Scientist: The target is a DUF2007 domain-containing protein from Bacteroidota.

Target sequence: MDSIVELYAGDLWECEILKTLLNDRDIDCFLRNDIRAAYGPLGSLAQSVRIMVRDTDLSTAQEVVTEFLENRKKP

Starting minibinder: HKSRKKALLALARAAQQTDNARSALKIMRRFIRRLKKSKSAEARELVRNAEMFARFAERNPSAKGGFMRRLARAMKRFLGRIFRRLLQ

Here is the predicted structure of the unmutated complex.
């Protein structure tokens, strides 16, 4: 029985890219929107989207995240 | 109001039919131009996300093979989400 674990947290645009990259590697995943907006005078925290995967895919999925982050660092 | 919705629907339809990142990027930039005219806080958040996505795509224009197809697919999915949020 597979557990569902969190792979990544980021902006919507990052998670849509990662979801597509994961699906191309035949890794099932889904996005979960965690809204941590604070209502108050100090403003709100950035919304973050979570990518959830099966624990048995975590190792391979982390490789995909690493490749994405390297591409994100390009100037 | 009907004119804006019609334009957004046309862009969303075009985005679903593109199969390359260059075409998807052009469509995304047209979304950004239209969304920047909106005073909605939601639209401004979506514009920020789209601008970051466009920047990422521009930094990877010479990526070969499957990566370009993956990027185009991601852009289509992202545009679909934006469209859904703006037309609710």
């Amino acid at each position: 029985m597979d557990s569902i674990v969190e792979l990544y947290a980021g902006d919507l645009w990052e998670c849509e890219i990662l979801k597509t990259l994961l699906n191309d590697r035949d890794i099932d995943c889904f996005l979960r929107n965690d809204i941590r907006a604070a209502y108050g005078p100090l403003g709100s925290l950035a919304q973050s989207v979570r990518i959830m995967v099966r624990d048995t895919d975590l190792s391979t999925a982390q490789e995909v995240v690493t490749e994405f982050l390297e591409n994100r660092k390009k100037p | 109001h009907k004119s804006r919705k019609k334009a957004l629907l046309a862009l969303a339809r075009a985005a679903q039919q593109t199969d390359n990142a260059r075409s998807a990027l052009k469509i995304m930039r047209r979304f950004i131009r239209r969304l920047k005219k909106s005073k909605s806080a939601e639209a401004r958040e979506l514009v920020r996300n789209a601008e970051m996505f466009a920047r990422f795509a521009e930094r990877n224009p010479s990526a070969k093979g499957g990566f370009m197809r993956r990027l185009a697919r991601a852009m289509k999915r992202f545009l679909g989400r934006i469209f859904r949020r703006l037309l609710q």

Nothing here is measured: all structures and effects on binding are model predictions.

If we make p.Glu45Arg + p.Phe53Glu in the binder, do we lose predicted affinity?

Colleague: Yes, it falls, and the variant has no reliable pose. Glu45, in the binder's third helix, has no steady contact to lose, but Phe53 in that helix packs against target Trp13 and Ile17. A charged glutamate probably suits that greasy patch poorly.

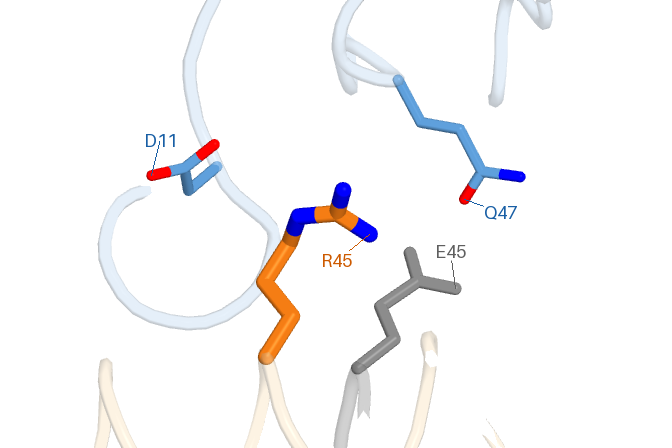
p.Glu45Arg overlaid on the earlier pose near target Asp11 and Gln47, with the old side chain gray, the new one orange and target residues blue. In every panel, a dashed line is a polar contact in that particular model; the description keeps to bonds found in a majority of the models.

Scientist: How does predicted affinity change with p.Arg48Lys + p.Asn49Thr + p.Arg59Asp?

Colleague: It falls, with no dependable placement. In the parent sequence, the best design so far, Arg48 forms a salt bridge with target Asp11, Asn49 hydrogen-bonds to the backbone of target Leu12 and Trp13, and Arg59 rests on target Pro75. The shorter replacements may not reach those partners.

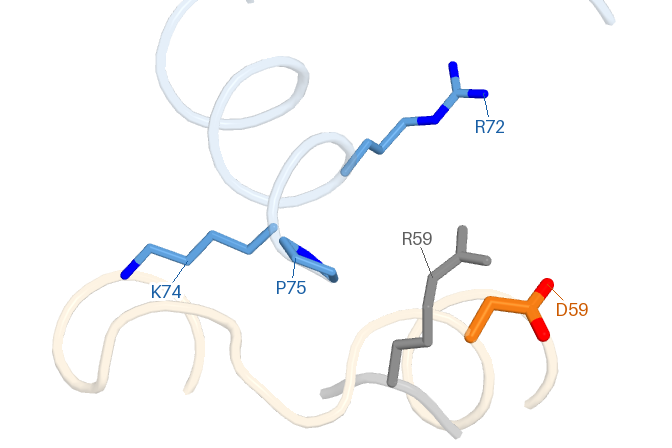
p.Arg59Asp with target Arg72, Lys74 and Pro75.

Scientist: For predicted binding, is p.Phe53Met + p.Arg73Ile + p.Arg77Ile an improvement or a regression?

Colleague: A regression, with an uncertain pose. Arg73 and Arg77, in the binder's fourth helix, pair with target Asp24 and Glu16 respectively. Isoleucine cannot form those salt bridges, and methionine gives up the aromatic ring against target Trp13.

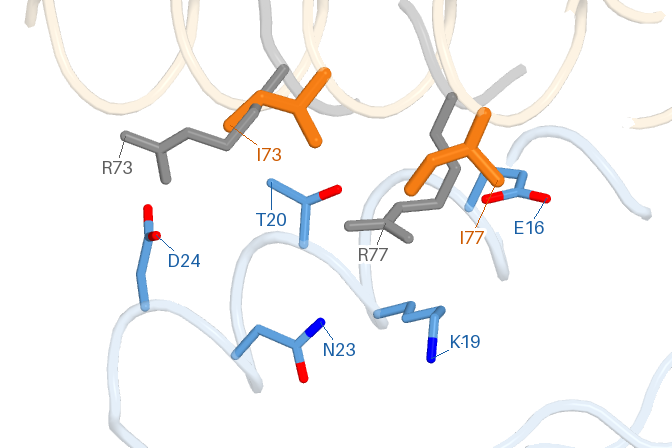
p.Arg77Ile + p.Arg73Ile overlaid on the earlier pose near target Glu16, Lys19, Thr20 and Asp24.

Scientist: Judge p.Ala41Pro + p.Glu45Tyr + p.Arg81Ser: does predicted binding drop?

Colleague: No, it climbs sharply, and this becomes the parent sequence. Two third-helix positions without steady contacts now engage. Pro41 packs on target Tyr39, while Tyr45 lies against target Ile35 and hydrogen-bonds to Asp11 and the Leu12 backbone. Binder Arg85 also settles onto Leu12. The wider interface seemingly outweighs losing Arg81's salt bridge to target Glu16, though no substitution is tested alone.

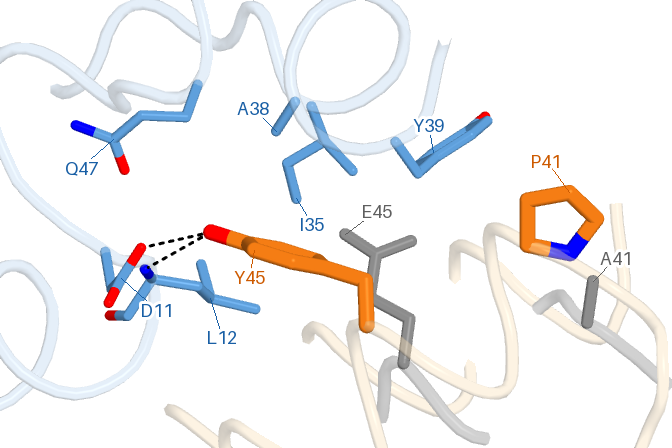
p.Glu45Tyr + p.Ala41Pro with target Asp11, Leu12, Ile35 and Tyr39.

Scientist: What is p.Arg77Lys + p.Arg85Glu expected to do to affinity?

Colleague: Lower it greatly. Lys77 keeps the positive charge but loses the salt bridge, only grazing target Glu16. Glu85 keeps Arg85's contact with target Ile35 but loses its packing on Leu12 and hydrogen bond to Asn33. Binder Arg48 regains a salt bridge to target Asp11, apparently too little compensation.

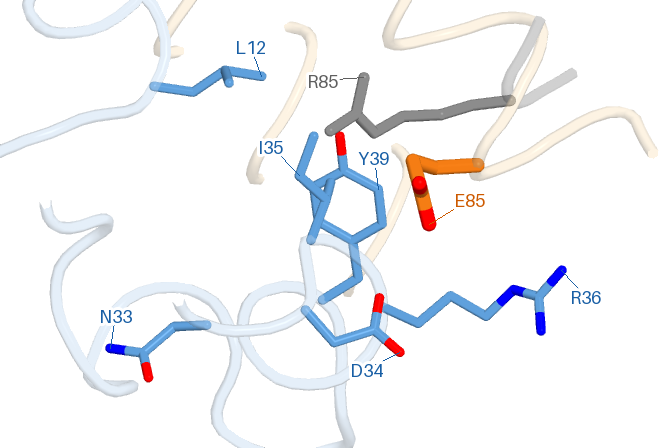
p.Arg85Glu with target Leu12, Asn33 and Ile35.

Scientist: If we make p.Tyr45Ala + p.Phe56Tyr + p.Arg85Ser, do we lose predicted affinity?

Colleague: Yes, heavily, and no convincing pose remains. Alanine removes Tyr45's ring and hydrogen bonding, and serine lacks Arg85's reach. Phe56, in the third helix, nestles among target Trp13, Ile17, Phe68, Asn71 and Arg72, where an added hydroxyl may be hard to accommodate.

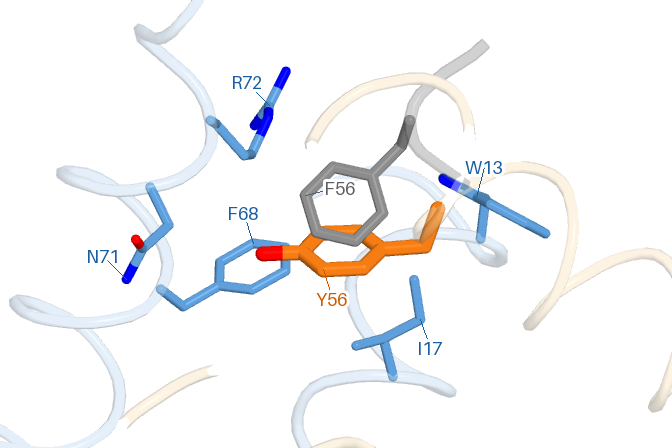
p.Phe56Tyr with target Trp13, Ile17, Phe68, Asn71 and Arg72.

Scientist: Describe the change in predicted affinity from p.Phe67Tyr + p.Arg70Leu.

Colleague: It rises, and both fourth-helix substitutions carry forward. Phe67 has no steady contact, whereas Tyr67 hydrogen-bonds to target Asn71. Leu70 keeps Arg70's packing on target Leu21 and Asp24 and adds Thr20, while binder Tyr45 picks up target Gln47. Positions 70 and 73 both lose their salt bridges to Asp24, suggesting that packing and a hydrogen bond can replace those charge pairs.

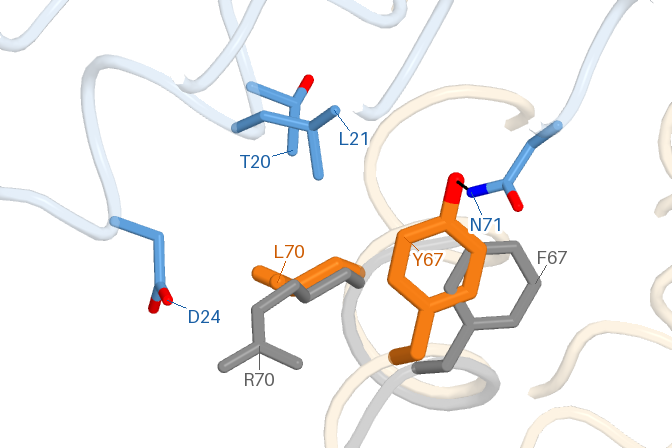
p.Arg70Leu + p.Phe67Tyr with target Thr20, Leu21, Asp24 and Asn71.

Scientist: Is p.Pro41Gly + p.Asn49Phe + p.Phe56His predicted to be an improvement or a regression?

Colleague: A large regression, with no trustworthy pose. Pro41 only brushes target Tyr39 in this parent sequence, so the other substitutions look more suspect. Phenylalanine cannot make Asn49's hydrogen bonds to the target backbone, and histidine is smaller and more polar than Phe56.

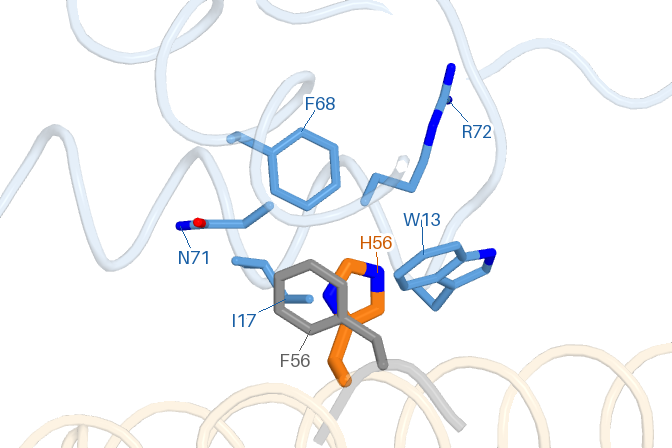
p.Phe56His overlaid on the earlier pose among target Trp13, Ile17, Phe68, Asn71 and Arg72.

Scientist: Judge p.Glu42Leu + p.Tyr45Arg + p.Asn60His: does modelled binding drop?

Colleague: Yes, steeply, and the placement is unresolved. Binder Glu42 only skims target Tyr39, and Asn60, in a binder loop, skims target Asn71 and Lys74. Tyr45 has more to lose. Arginine could in principle pair with target Asp11, but may not reproduce the ring's fit or its hydrogen bond to the Leu12 backbone.

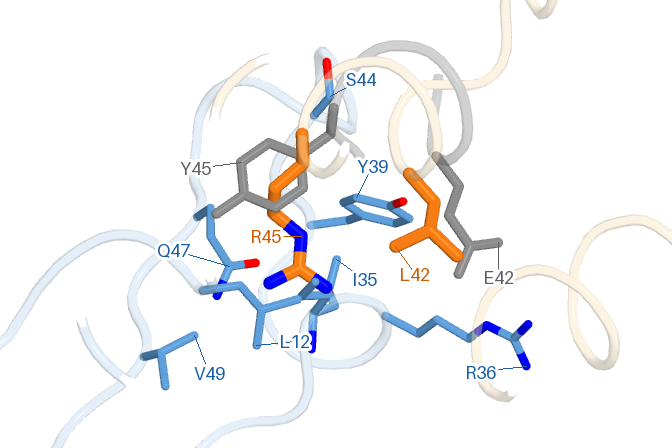
p.Tyr45Arg + p.Glu42Leu overlaid on the earlier pose near target Leu12, Ile35, Tyr39 and Gln47.

Scientist: Tell me what p.Phe53Lys + p.Tyr67Ile does to predicted affinity.

Colleague: It lowers it severely, leaving no credible pose. Lysine brings a charge to the position that covers target Trp13 and Ile17, and isoleucine has no hydroxyl to offer target Asn71. Either could be responsible.

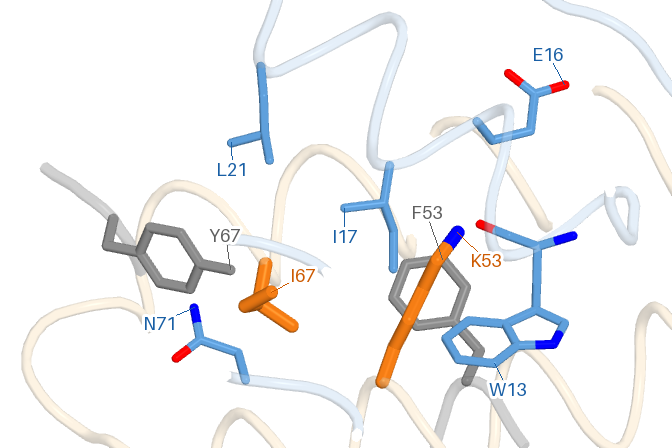
p.Phe53Lys + p.Tyr67Ile overlaid on the earlier pose near target Trp13, Ile17 and Asn71.

Scientist: If we make p.Met52Trp + p.Arg77Gln, do we lose predicted affinity?

Colleague: Yes, a great deal, and the pose is doubtful. Flexible Met52, in the third helix, fits against target Trp13, where a rigid double ring may crowd it. Glutamine removes Arg77's like-charge approach to target Lys19, but also rules out its salt bridge with Glu16.

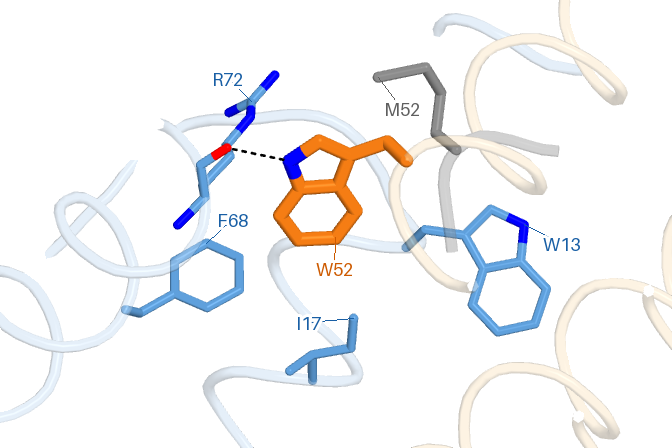
p.Met52Trp with target Trp13, Ile17, Phe68 and Arg72.

Scientist: What change in predicted affinity follows p.Leu46Ala + p.Met52Val?

Colleague: A steep fall, without a settled pose. Valine may be too short to reach target Trp13 as Met52 does, and its branching is less favorable in a helix. Binder Leu46 hardly meets target Leu12, so the contacts say little about its role.

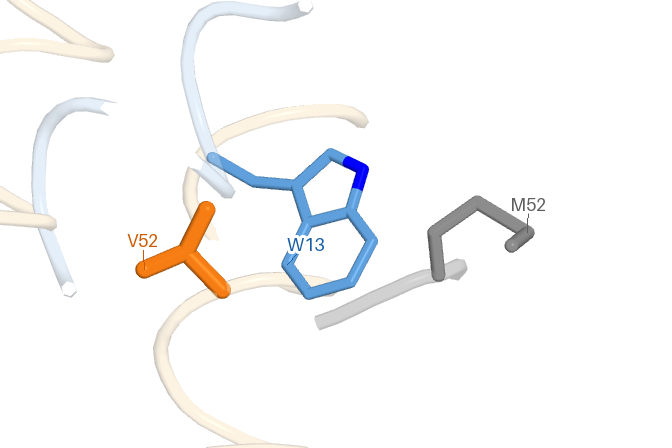
p.Met52Val overlaid on the earlier pose beside target Trp13.

Scientist: In predicted binding, is p.Phe56Pro + p.Leu70Asn an improvement or a regression on the parent sequence?

Colleague: A major regression, with no reliable placement. Proline takes Phe56's ring out of its pocket and probably distorts the third helix. Asparagine puts a polar group where Leu70 covers target Thr20 and Leu21.

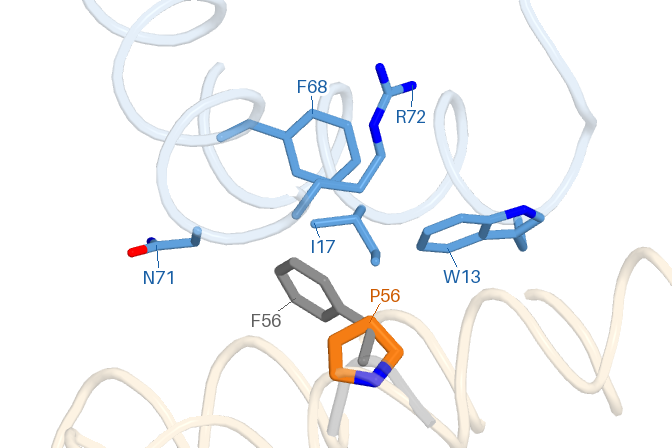
p.Phe56Pro overlaid on the earlier pose among target Trp13, Ile17, Phe68, Asn71 and Arg72.

Scientist: Judge p.Phe56Val + p.Phe78Trp + p.Arg85His: does computed binding drop?

Colleague: Yes, sharply, and the model cannot place the variant with confidence. Valine is hydrophobic but probably underfills Phe56's pocket. Phe78, in the fourth helix, fits against target Leu12, Trp13 and Glu16, where tryptophan may be too bulky. Arg85 by now only grazes target Ile35.

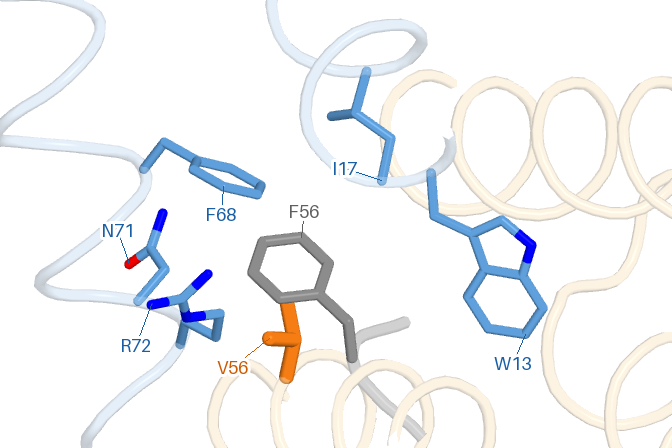
p.Phe56Val with target Trp13, Ile17, Phe68, Asn71 and Arg72.

Scientist: What does p.Asn49His + p.Ala74Tyr do to predicted affinity?

Colleague: It lowers it greatly, with no firm pose. Ala74 lets the fourth helix lie close to target Ile17 and Thr20, so tyrosine could wedge the surfaces apart. Histidine can hydrogen-bond, but perhaps not with the geometry that lets Asn49 hold the target backbone.

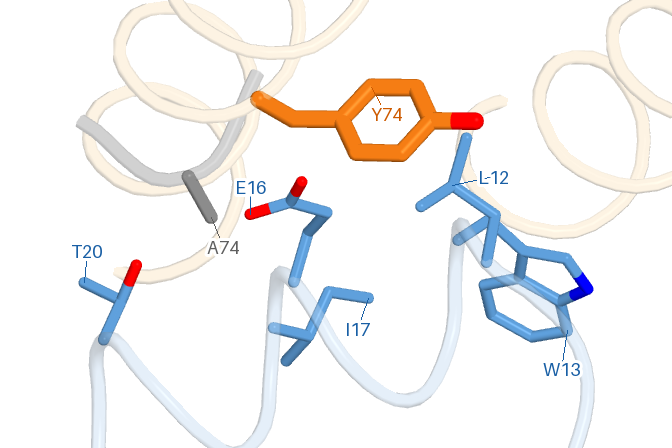
p.Ala74Tyr overlaid on the earlier pose near target Trp13, Glu16, Ile17 and Thr20.

Scientist: If we make p.Lys5Glu + p.Glu42Leu + p.Asn60Gln, do we lose predicted affinity?

Colleague: No, we gain it, and this becomes the parent sequence. Leu42 packs on target Tyr39, which glutamate only skimmed, plausibly because leucine better suits an aromatic face. Position 5, in the first helix, still has no steady contact, Gln60 just brushes target Asn71, and binder Tyr45 loses target Gln47. The earlier loss with Leu42 therefore probably came from the accompanying substitutions.

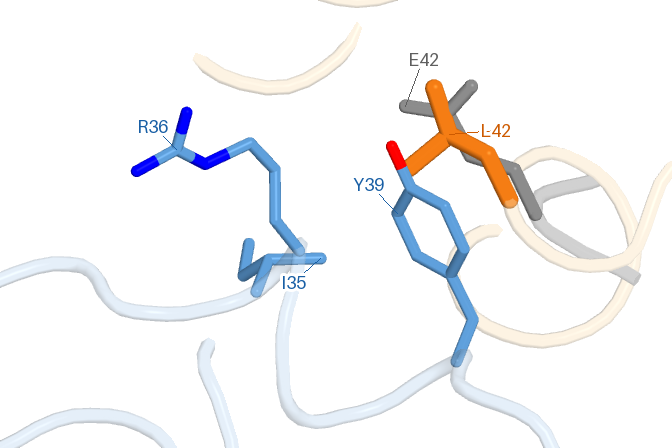
p.Glu42Leu with target Ile35, Arg36 and Tyr39.

Scientist: Describe the change in predicted affinity from p.Leu42Gly + p.Phe53Trp + p.Arg77Leu.

Colleague: It falls sharply. Trp53 still covers target Trp13 and Ile17, but Gly42 and Pro41 both lose target Tyr39. Leu77 gives up Arg77's packing on target Lys19 and only grazes Thr20. Binder Tyr45 loses its hydrogen bond to target Asp11, and Leu70 loses Thr20. New packing on target Leu12 and a hydrogen bond from Gln60 to the target's Asn71 backbone apparently cannot compensate.

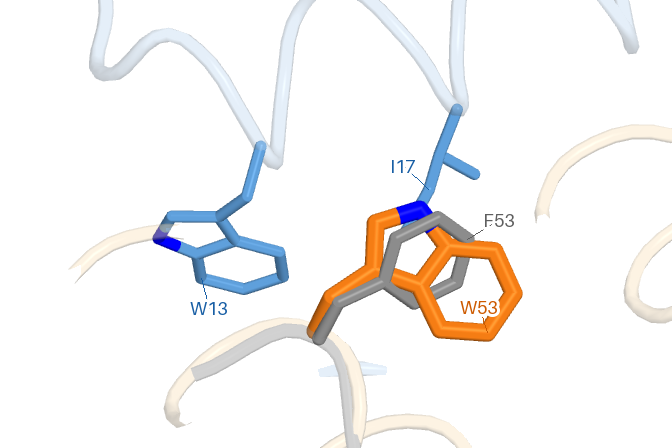
p.Phe53Trp with target Trp13 and Ile17.

Scientist: Which design comes out best?

Colleague: The one carrying p.Lys5Glu + p.Ala41Pro + p.Glu42Leu + p.Glu45Tyr + p.Asn60Gln + p.Phe67Tyr + p.Arg70Leu + p.Arg81Ser. It is predicted to bind far better than the start, with a confidently modelled interface.

Its sequence: HKSREKALLALARAAQQTDNARSALKIMRRFIRRLKKSKSPLARYLVRNAEMFARFAERQPSAKGGYMRLLARAMKRFLGSIFRRLLQ

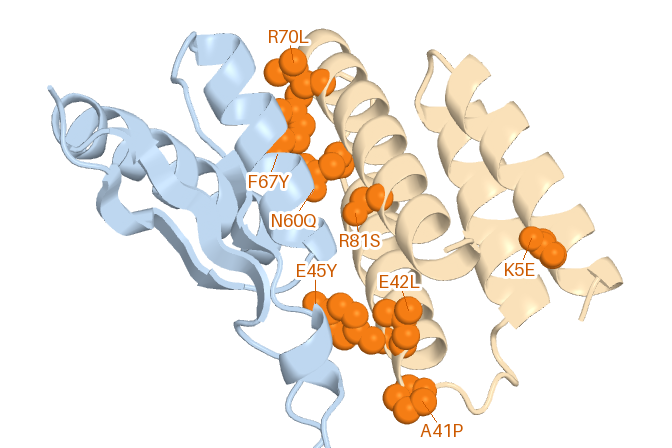
The final complex, with the target pale blue, the binder pale orange and side chains that differ from the start as orange spheres.

Scientist: What does this target want from a binder?

Colleague: The predictions favor a hydrophobic core over target Leu12, Trp13 and Ile17, built from binder Met52, Phe53, Phe56 and Phe78, with a small Ala74 for close approach. Around it they favor Asn49 and Tyr45 hydrogen-bonding to the target backbone, Tyr45 also reaching target Asp11 and Ser48, and Tyr67 bonding to target Asn71. Nonpolar side chains suit the edges: Pro41 and Leu42 on target Tyr39, and Leu70 on target Thr20 and Leu21.

Salt bridges to target Asp24 appear dispensable. Arg77 seems worth keeping, since every variant replacing it fares worse, although it ends up packing on target Lys19 without its Glu16 bridge. The predictions disfavor charge at binder position 53, resizing the core side chains, and giving up Asn49 or Tyr45. Because substitutions always come in groups, each of these preferences is an inference.